# Designing a Minibinder for a Bacterial Nucleotidyl Transferase Domain

The surface this binder covers runs from a group of polar loops, across a helix with exposed hydrophobic side chains, to β-strands bearing acidic and basic residues. It belongs to a bacterial polymerase nucleotidyl transferase domain-containing protein, and the sequence shown may be just one domain.

Target sequence: MKSTAEYISILRDYMTKNAAKYSITRMGIFGSVARGEQTEDSDIDVYLETSTPSMFALVHIKEDLQALFGCNVDIVRLRERMDTLLKNRIEKEGIYV

Starting binder, 91 residues in four helices: SKEEKEIERLMKMGIADVIGGEFTMDTIIKKLFEDKFFTIEDVEDFLADTDLIIEYLKKLIAEEDDEQYKKALEFFQKLRKFMKKKKKEMQ

Folding the sequences together gives this model.
Amino acid sequence: MKSTAEYISILRDYMTKNAAKYSITRMGIFGSVARGEQTEDSDIDVYLETSTPSMFALVHIKEDLQALFGCNVDIVRLRERMDTLLKNRIEKEGIYV
Amino acid sequence: SKEEKEIERLMKMGIADVIGGEFTMDTIIKKLFEDKFFTIEDVEDFLADTDLIIEYLKKLIAEEDDEQYKKALEFFQKLRKFMKKKKKEMQ
């Protein structure tokens, strides 16, 4: 099982290598991994922003991260209009890279 | 503009992914529409993205009668229908 620091290190490296390709402007982890509560069965909750949205970039990002982390990854796109509870949770506990 | 060039680049990537067999309809559905955080706003964004791709493909086909572009157009038209149905179900 990976530590929070290991997940963040992997995500930071991914962001550095792929930001331009997929127009990624912000990326981070929230949820159980960000709180240090992950188990071997935990999904990885990722949030991101892009300057130019692309459905296919999102598919690539999800596939890439699932391969790198070795587990399921769920992705939230940050937007001005989004569920307030989710937005507040990300703002409170998110660890960005 | 710079923004327009980036949109075109990303559209070309998506078209190439479909033509090259990188993504099937099932792959897109599983990765995007079955994500825990998937929302109706995502469907609206994906529809807008798909509409732009369809219009771009129609321009390409008008300039060059290419069978791969025609097959890609059919794929995106089918995807658009799926997303419209999905949006209705979520409303």
């Amino acid at each position: 099982m990976k530590s929070t620091a290991e997940y963040i290190s992997i995500l930071r490296d991914y962001m550095t290598k792929n930001a331009a390709k997929y127009s990624i402007t912000r990326m981070g982890i929230f949820g159980s991994v960000a709180r240090g509560e992950q188990t071997e069965d935990s999904d990885i909750d990722v949030y991101l922003e892009t300057s130019t949205p692309s459905m296919f970039a999102l598919v690539h990002i999800k596939e890439d991260l699932q391969a790198l982390f070795g587990c399921n990854v769920d992705i939230v796109r940050l937007r001005e209009r989004m569920d307030t509870l989710l937005k507040n949770r990300i703002e409170k506990e998110g660890i960005y890279v | 503009s710079k923004e327009e060039k980036e949109i075109e680049r990303l559209m070309k990537m998506g078209i190439a992914d479909v033509i090259g067999g990188e993504f099937t309809m099932d792959t897109i559905i599983k990765k995007l529409f079955e994500d825990k955080f998937f929302t109706i706003e995502d469907v609206e964004d994906f529809l807008a993205d798909t509409d732009l791709i369809i219009e771009y493909l129609k321009k390409l086909i008008a300039e060059e009668d290419d069978e791969q572009y025609k097959k890609a157009l059919e794929f995106f038209q089918k995807l658009r229908k799926f997303m419209k149905k999905k949006k209705k179900e979520m409303q």

All structures and outcomes here are computed rather than measured, with a model's score for the interface standing in for binding. Each trial mutates the binder and is compared with the incumbent, the best design so far.

## Trial 1

Problem: What happens with R9V in helix 1, F23Y in the following loop and T27R in helix 2?

Solution: The variant is far inferior by the score. Val9 loses arginine's hydrogen bonds to the backbone of target Ala20 and Lys21. Tyr23 adds hydrogen bonds to target Phe56 and His60, and Arg27 pairs with target Glu63, but these gains apparently cannot offset the losses.

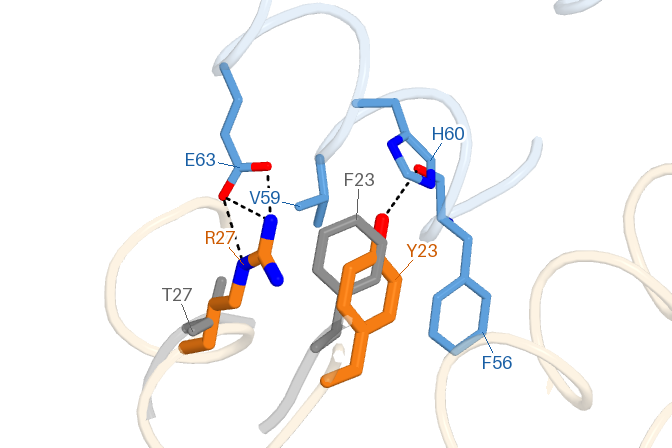
F23Y and T27R beside target Phe56, Val59, His60 and Glu63, with old side chains gray, new ones orange and target residues blue. These views use one predicted model apiece and draw its polar contacts as dashes; a bond that most other predictions lack is treated as absent in the text.

## Trial 2

Problem: How does the binder fare with E6K, R9Y, F37H and T50L?

Solution: The predicted effect is strongly negative. Lys6 drops the hydrogen bond to target Ser23, and Tyr9 trades the backbone bonds for contact with target Thr52. In the loop after helix 2, His37 bonds to target Asp45 but leaves Ile75 and Leu86, suggesting that its smaller, polar ring fills this site poorly. Leu50 makes no lasting contact.

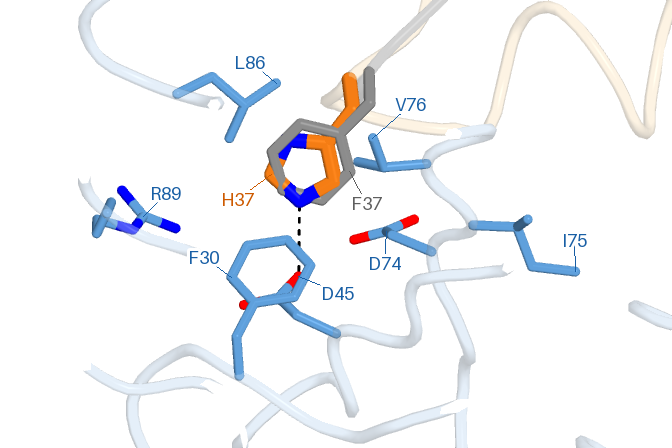
F37H among target Phe30, Asp45, Asp74, Val76 and Leu86.

## Trial 3

Problem: What do I7T, G14L, I53Y and F76M do together?

Solution: This design is inferior by the score. Leu14 reaches target Phe56 and Ala57, while binder Met13 loses both, along with His60, so the added bulk may displace its neighbour. Tyr53 gains a hydrogen bond to target Ser54, Met76 stays on Phe56, and Thr7 remains peripheral.

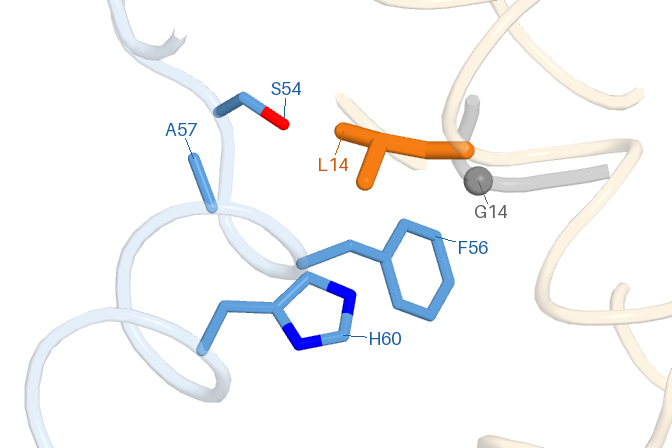
G14L near target Ser54, Phe56, Ala57 and His60.

## Trial 4

Problem: What follows from E6Q and V18S in helix 1, with E41N and D42Y in helix 3?

Solution: The variant falls far below the incumbent, and the model cannot place it reliably. Previously, Glu41 and Asp42 met target Arg79, Glu6 bonded to Ser23, and Val18 touched Phe56. Removing acids opposite an arginine is a plausible cause, but the mutations cannot be separated.

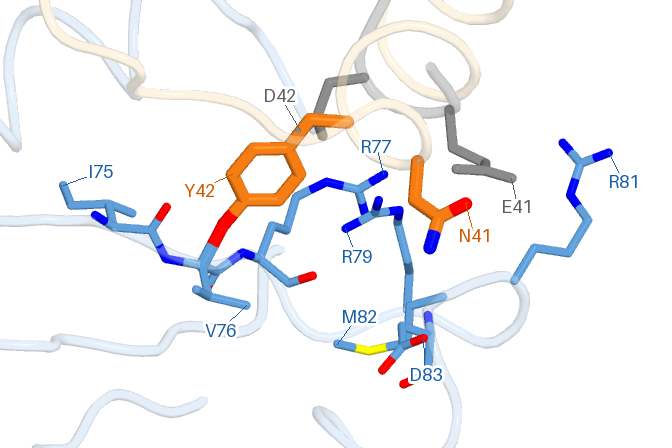
D42Y and E41N near target Arg77, Arg79 and Arg81.

## Trial 5

Problem: What is the effect of the loop mutations F23L, D35N and F37Y?

Solution: The predicted effect is neutral, and the incumbent stays. Asn35 gives up a salt bridge to target Lys62 but also removes a negative charge beside target Asp74. Tyr37 adds a hydrogen bond to target Asp45, while Leu23 loses target His60. Gains and losses may cancel.

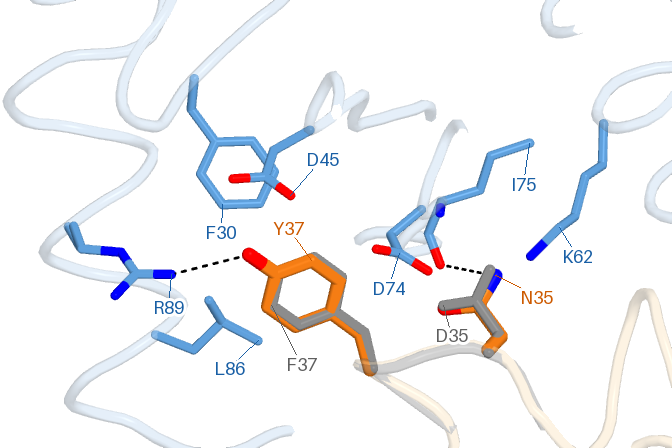
F37Y and D35N with target Phe30, Asp45, Lys62, Asp74 and Ile75.

## Trial 6

Problem: How does a design with R9F, L10S, E22T and K31Y compare?

Solution: By the score, it is much inferior. Phe9 only grazes target Lys21, and Ser10 exchanges packing against target Thr52 and Ser54 for a hydrogen bond to Ser54. Thr22 leaves target His60. Tyr31 preserves the lysine's contacts, so the weakened grip of helix 1 is the likelier explanation.

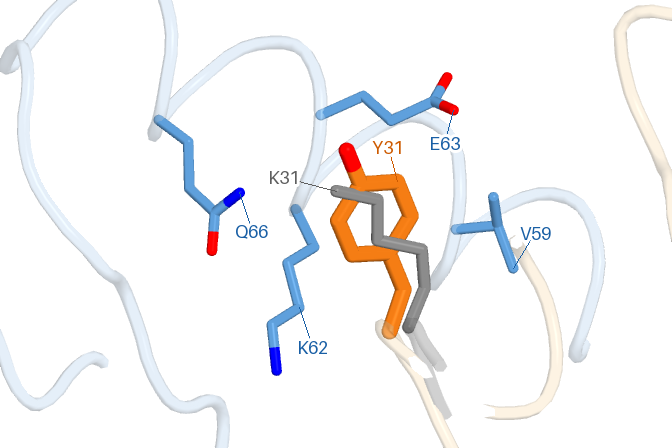
K31Y beside target Val59, Lys62, Glu63 and Gln66.

## Trial 7

Problem: What does D17S, in helix 1, do alone?

Solution: The score is essentially unchanged, so Asp17 stays. Serine packs less against target His60 but still hydrogen-bonds to it, suggesting that a negative charge is unnecessary here.

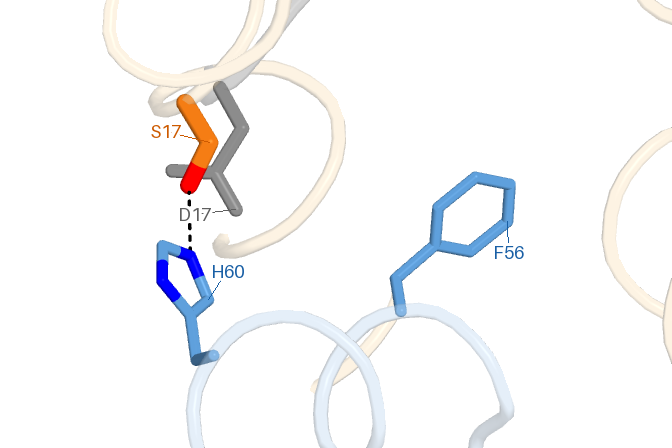
D17S with target Phe56 and His60.

## Trial 8

Problem: What comes of L32V, K36I and E41A, from helix 2 to helix 3?

Solution: The predicted effect is negative. Shorter Val32 keeps target Met55 but loses Leu58 and Val59. Ile36 moves onto target Leu58, Val59 and Lys62, abandoning lysine's salt bridge to Asp45 and backbone bond to Asp74. Ala41 hardly reaches target Arg79. The new hydrophobic contacts seem a poor substitute for the loop's polar anchoring.

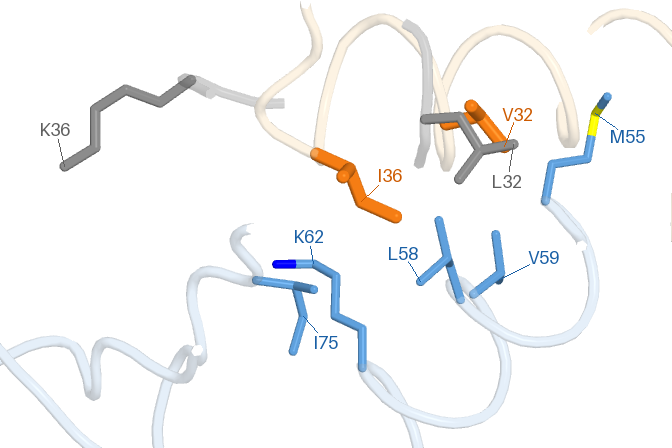
K36I and L32V near target Met55, Leu58, Val59 and Lys62, with the old binder laid onto the new pose.

## Trial 9

Problem: What happens when D49E lengthens an acidic side chain in helix 3?

Solution: The variant is superior by the score and becomes the incumbent. Glu49 keeps the hydrogen bond to the backbone of target Met55, adds one to Ser54, and packs against both. The extra methylene probably helps the carboxylate reach the start of the target helix, where exposed backbone NH groups suit an acid. As the only mutation, D49E earns the credit.

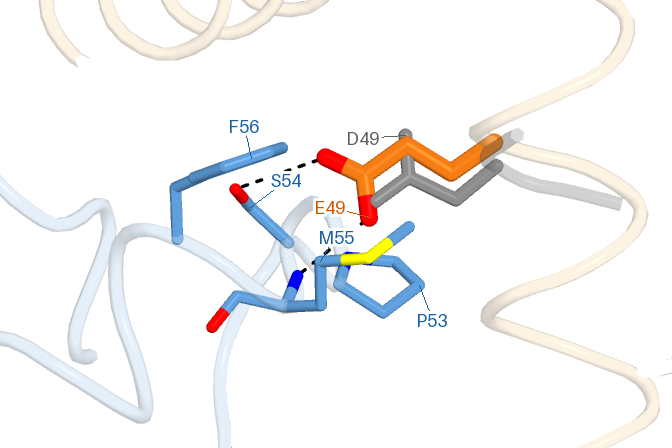
D49E beside target Pro53, Ser54, Met55 and Phe56.

## Trial 10

Problem: How does the new incumbent respond to E6Y, E22D, E49D and L79K?

Solution: The predicted effect is severely negative, and no dependable binding pose emerges. E49D undoes the previous gain. Tyr6 replaces an acid bonded to target Ser23, Ser51 and Thr52, Asp22 shortens a side chain near target His60, and Lys79 puts charge where leucine touched target Met55. Any of these could contribute.

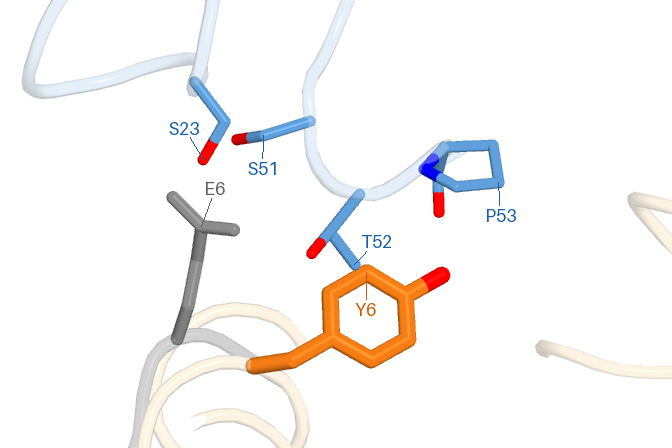
E6Y near target Ser23, Ser51 and Thr52, with the variant laid onto the earlier design's pose.

## Trial 11

Problem: What results from L10M, M13F, K31S and T39S?

Solution: The variant scores level with the incumbent and is set aside. Met10 extends to target Tyr22, and Phe13 matches methionine's contacts. Ser31 keeps the backbone bond to target Lys62 despite packing less, while Ser39 loses the hydrogen bond to target Arg79. Positions 13 and 31 appear tolerant, at least in this combination.

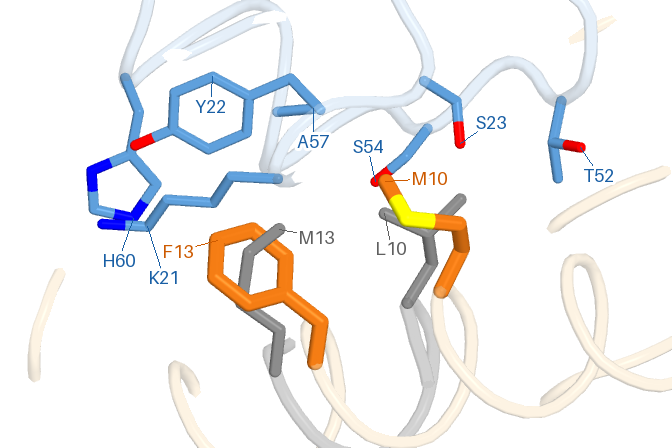
M13F and L10M with target Tyr22, Thr52, Ser54, Ala57 and His60.

## Trial 12

Problem: What do L10F, I28V and T39D bring?

Solution: The predicted effect is positive, and all three are carried forward. Phe10 keeps target Thr52 and Ser54 and spreads onto Tyr22, Ser23 and Ala57. Loop residue Asp39 turns a hydrogen bond with target Arg79 into a salt bridge, while Val28 withdraws from target Phe56. Fuller packing and charge pairing are both plausible causes, and neither is isolated.

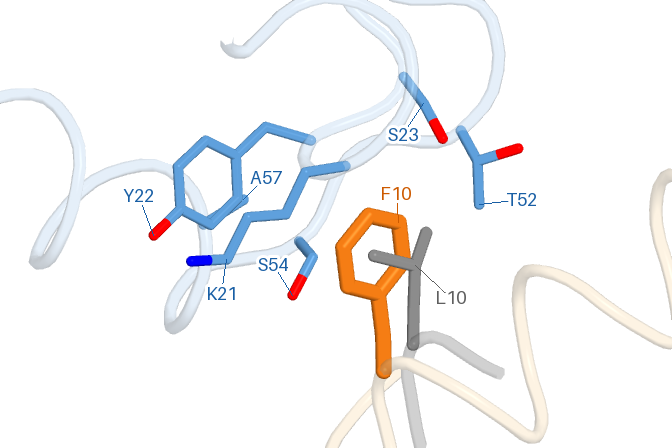
L10F among target Tyr22, Ser23, Thr52, Ser54 and Ala57.

## Trial 13

Problem: Does E3Q, near the binder's N-terminus, alter the prediction?

Solution: It makes no appreciable difference, and Glu3 stays. Glutamate only brushes target Thr52, whereas glutamine bonds to the backbone of Ser51. Such an edge hydrogen bond may do little more than replace one to water.

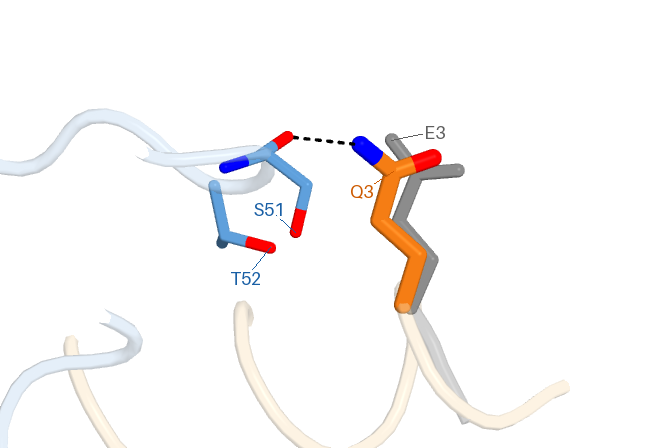
E3Q next to target Ser51 and Thr52.

## Trial 14

Problem: What is the outcome of M11A, D35N, F37Y and F46L?

Solution: This design is superior by the score and takes over with all four mutations. Tyr37 keeps the ring's packing and hydrogen-bonds to target Asp45 and Arg89. Asn35 retains the bond to the backbone of target Ile75 without placing charge beside Asp74. Leu46 stays on target Met55 and swaps Leu58 for Phe56, while position 11 remains outside the interface. D35N and F37Y also appear in the neutral Trial 5, so any benefit may depend on the surrounding sequence.

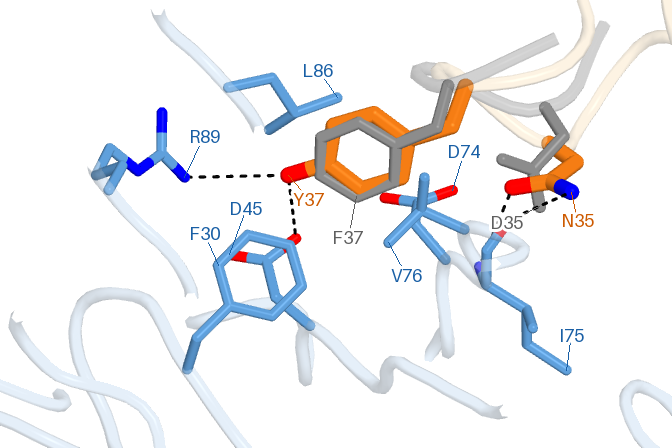
F37Y and D35N with target Phe30, Asp45, Asp74, Ile75 and Arg89.

## Trial 15

Problem: Where do E3D, E6V, F10L and F23M leave the design?

Solution: It ends up far inferior by the score. Leu10 loses target Tyr22, Ser23 and Ala57, and Val6 cannot hydrogen-bond to Ser23. Met23 loses target His60, and Asp3 stays marginal. Helix 1 probably suffers from losing packing and polar contact together.

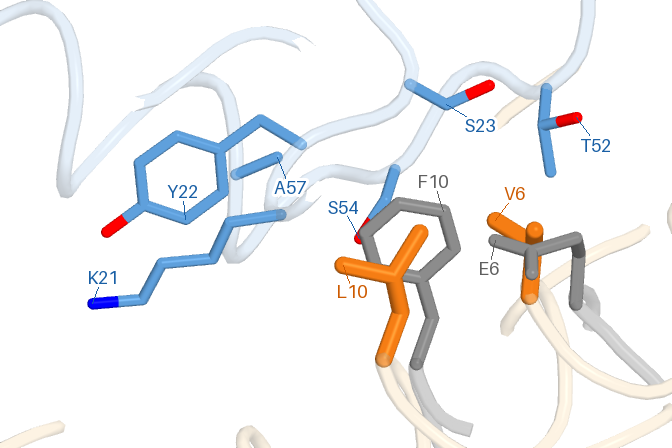
F10L and E6V near target Tyr22, Ser23, Thr52 and Ala57.

## Trial 16

Problem: How do R9E, F10G, F23Y and E49Q affect the prediction?

Solution: Their effect is large and negative. Neither Glu9 nor Gly10 holds the target, and glycine may also destabilize helix 1. Tyr23 loses target Phe56. Gln49 preserves the hydrogen bonds to target Ser54 and Met55, though it loses Phe56, so the damage more likely lies in helix 1.

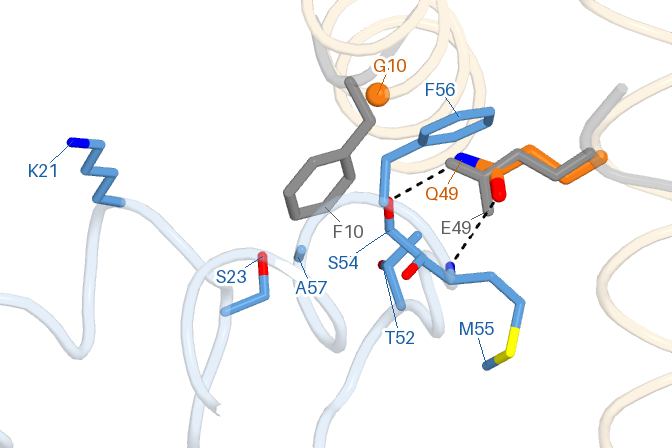
E49Q and F10G with target Ser23, Thr52, Ser54, Met55 and Phe56.

## Trial 17

Problem: What happens with D17T, K36H, F38V and E49H?

Solution: The score ranks this variant as greatly inferior. His49 shifts toward target Thr52 and Pro53, forfeiting the bonds to Ser54 and Met55. His36 loses the salt bridge to target Asp45 and the backbone bond to Asp74, and Val38 leaves target Met55. Thr17 still bonds to target His60, making it the least likely cause.

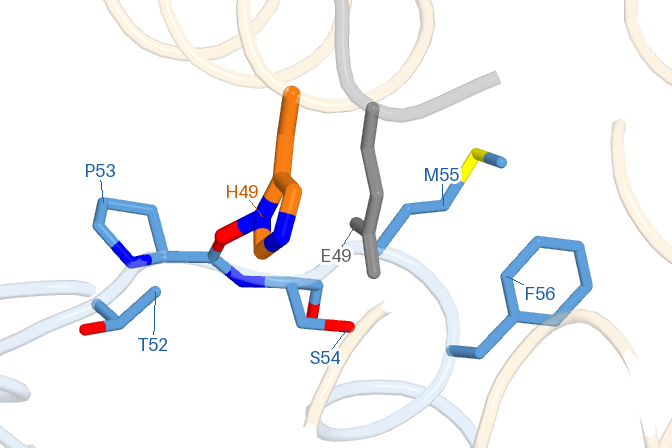
E49H beside target Thr52, Pro53, Ser54 and Met55.

## Trial 18

Problem: What does A62E, in helix 3, change?

Solution: The predicted effect is negligible, and the incumbent stands. Neither alanine nor glutamate makes a stable contact with the target, which probably explains the indifference.

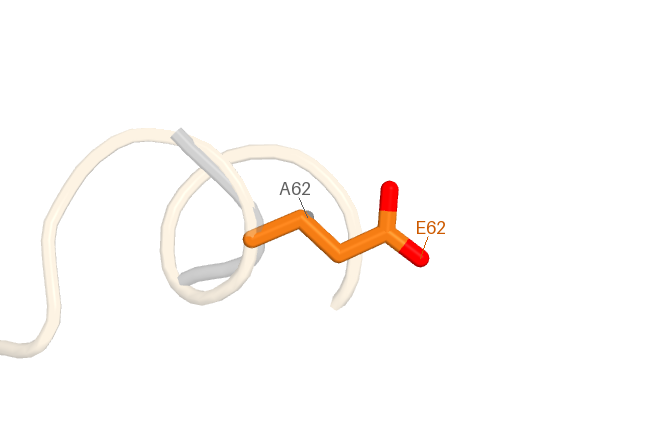
A62E, with no target residue close enough to be drawn.

## Trial 19

Problem: How does the binder respond to F10M, F38Y and F76Q?

Solution: The predicted effect is sharply negative. Met10 loses target Tyr22, Ser23 and Ala57, and Tyr38 leaves target Met55. Gln76 still touches target Phe56, but with a polar side chain. Methionine at position 10 is tolerated in Trial 11, where it replaces leucine, so the loss here may reflect giving up phenylalanine, the other mutations, or both.

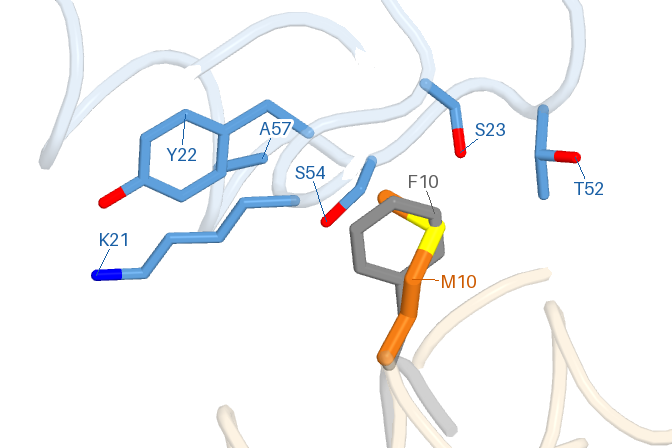
F10M among target Tyr22, Ser23, Thr52, Ser54 and Ala57.

## The best design

The Trial 14 design is the overall best, far superior to the start by the score and with a confidently predicted interface. It carries L10F, M11A, I28V, D35N, F37Y, T39D, F46L and D49E.

Final sequence: SKEEKEIERFAKMGIADVIGGEFTMDTVIKKLFENKYFDIEDVEDLLAETDLIIEYLKKLIAEEDDEQYKKALEFFQKLRKFMKKKKKEMQ

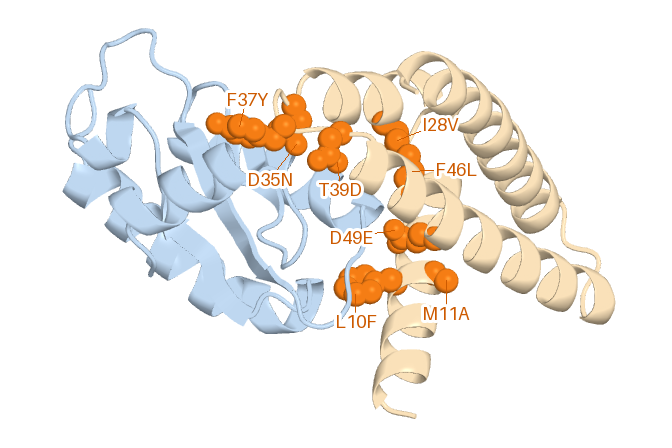
The final complex, with the target pale blue, the binder pale orange and side chains that differ from the start as orange spheres.

## What this target wants

The predictions favor hydrophobic cover for target Met55, Phe56 and Val59, supplied by binder Phe23, Leu32, Phe38, Leu46, Ile53, Phe76 and Leu79. At the start of that target helix, they favor glutamate over aspartate at binder position 49, the only gain traced to a single mutation.

The remaining preferences rest mostly on combined mutations. In helix 1, the favored pattern is an aromatic ring at position 10 between target Tyr22 and Ala57, with Glu6 and Arg9 providing hydrogen bonds. Position 17 can be aspartate or serine, both of which bond to target His60.

Along the strands, the best design sets binder Asn35, Lys36 and Tyr37 against target Asp45, Asp74 and Ile75, combining backbone bonds, a positive charge and a large ring. Binder acids at 39, 41, 42 and 45 answer target Arg77 and Arg79.

The predictions argue against replacing Glu6 or Arg9, shrinking Phe10, crowding position 14, or removing Lys36 or the acids facing the arginines. Above all, they discourage giving up these central contacts for new ones at the edge.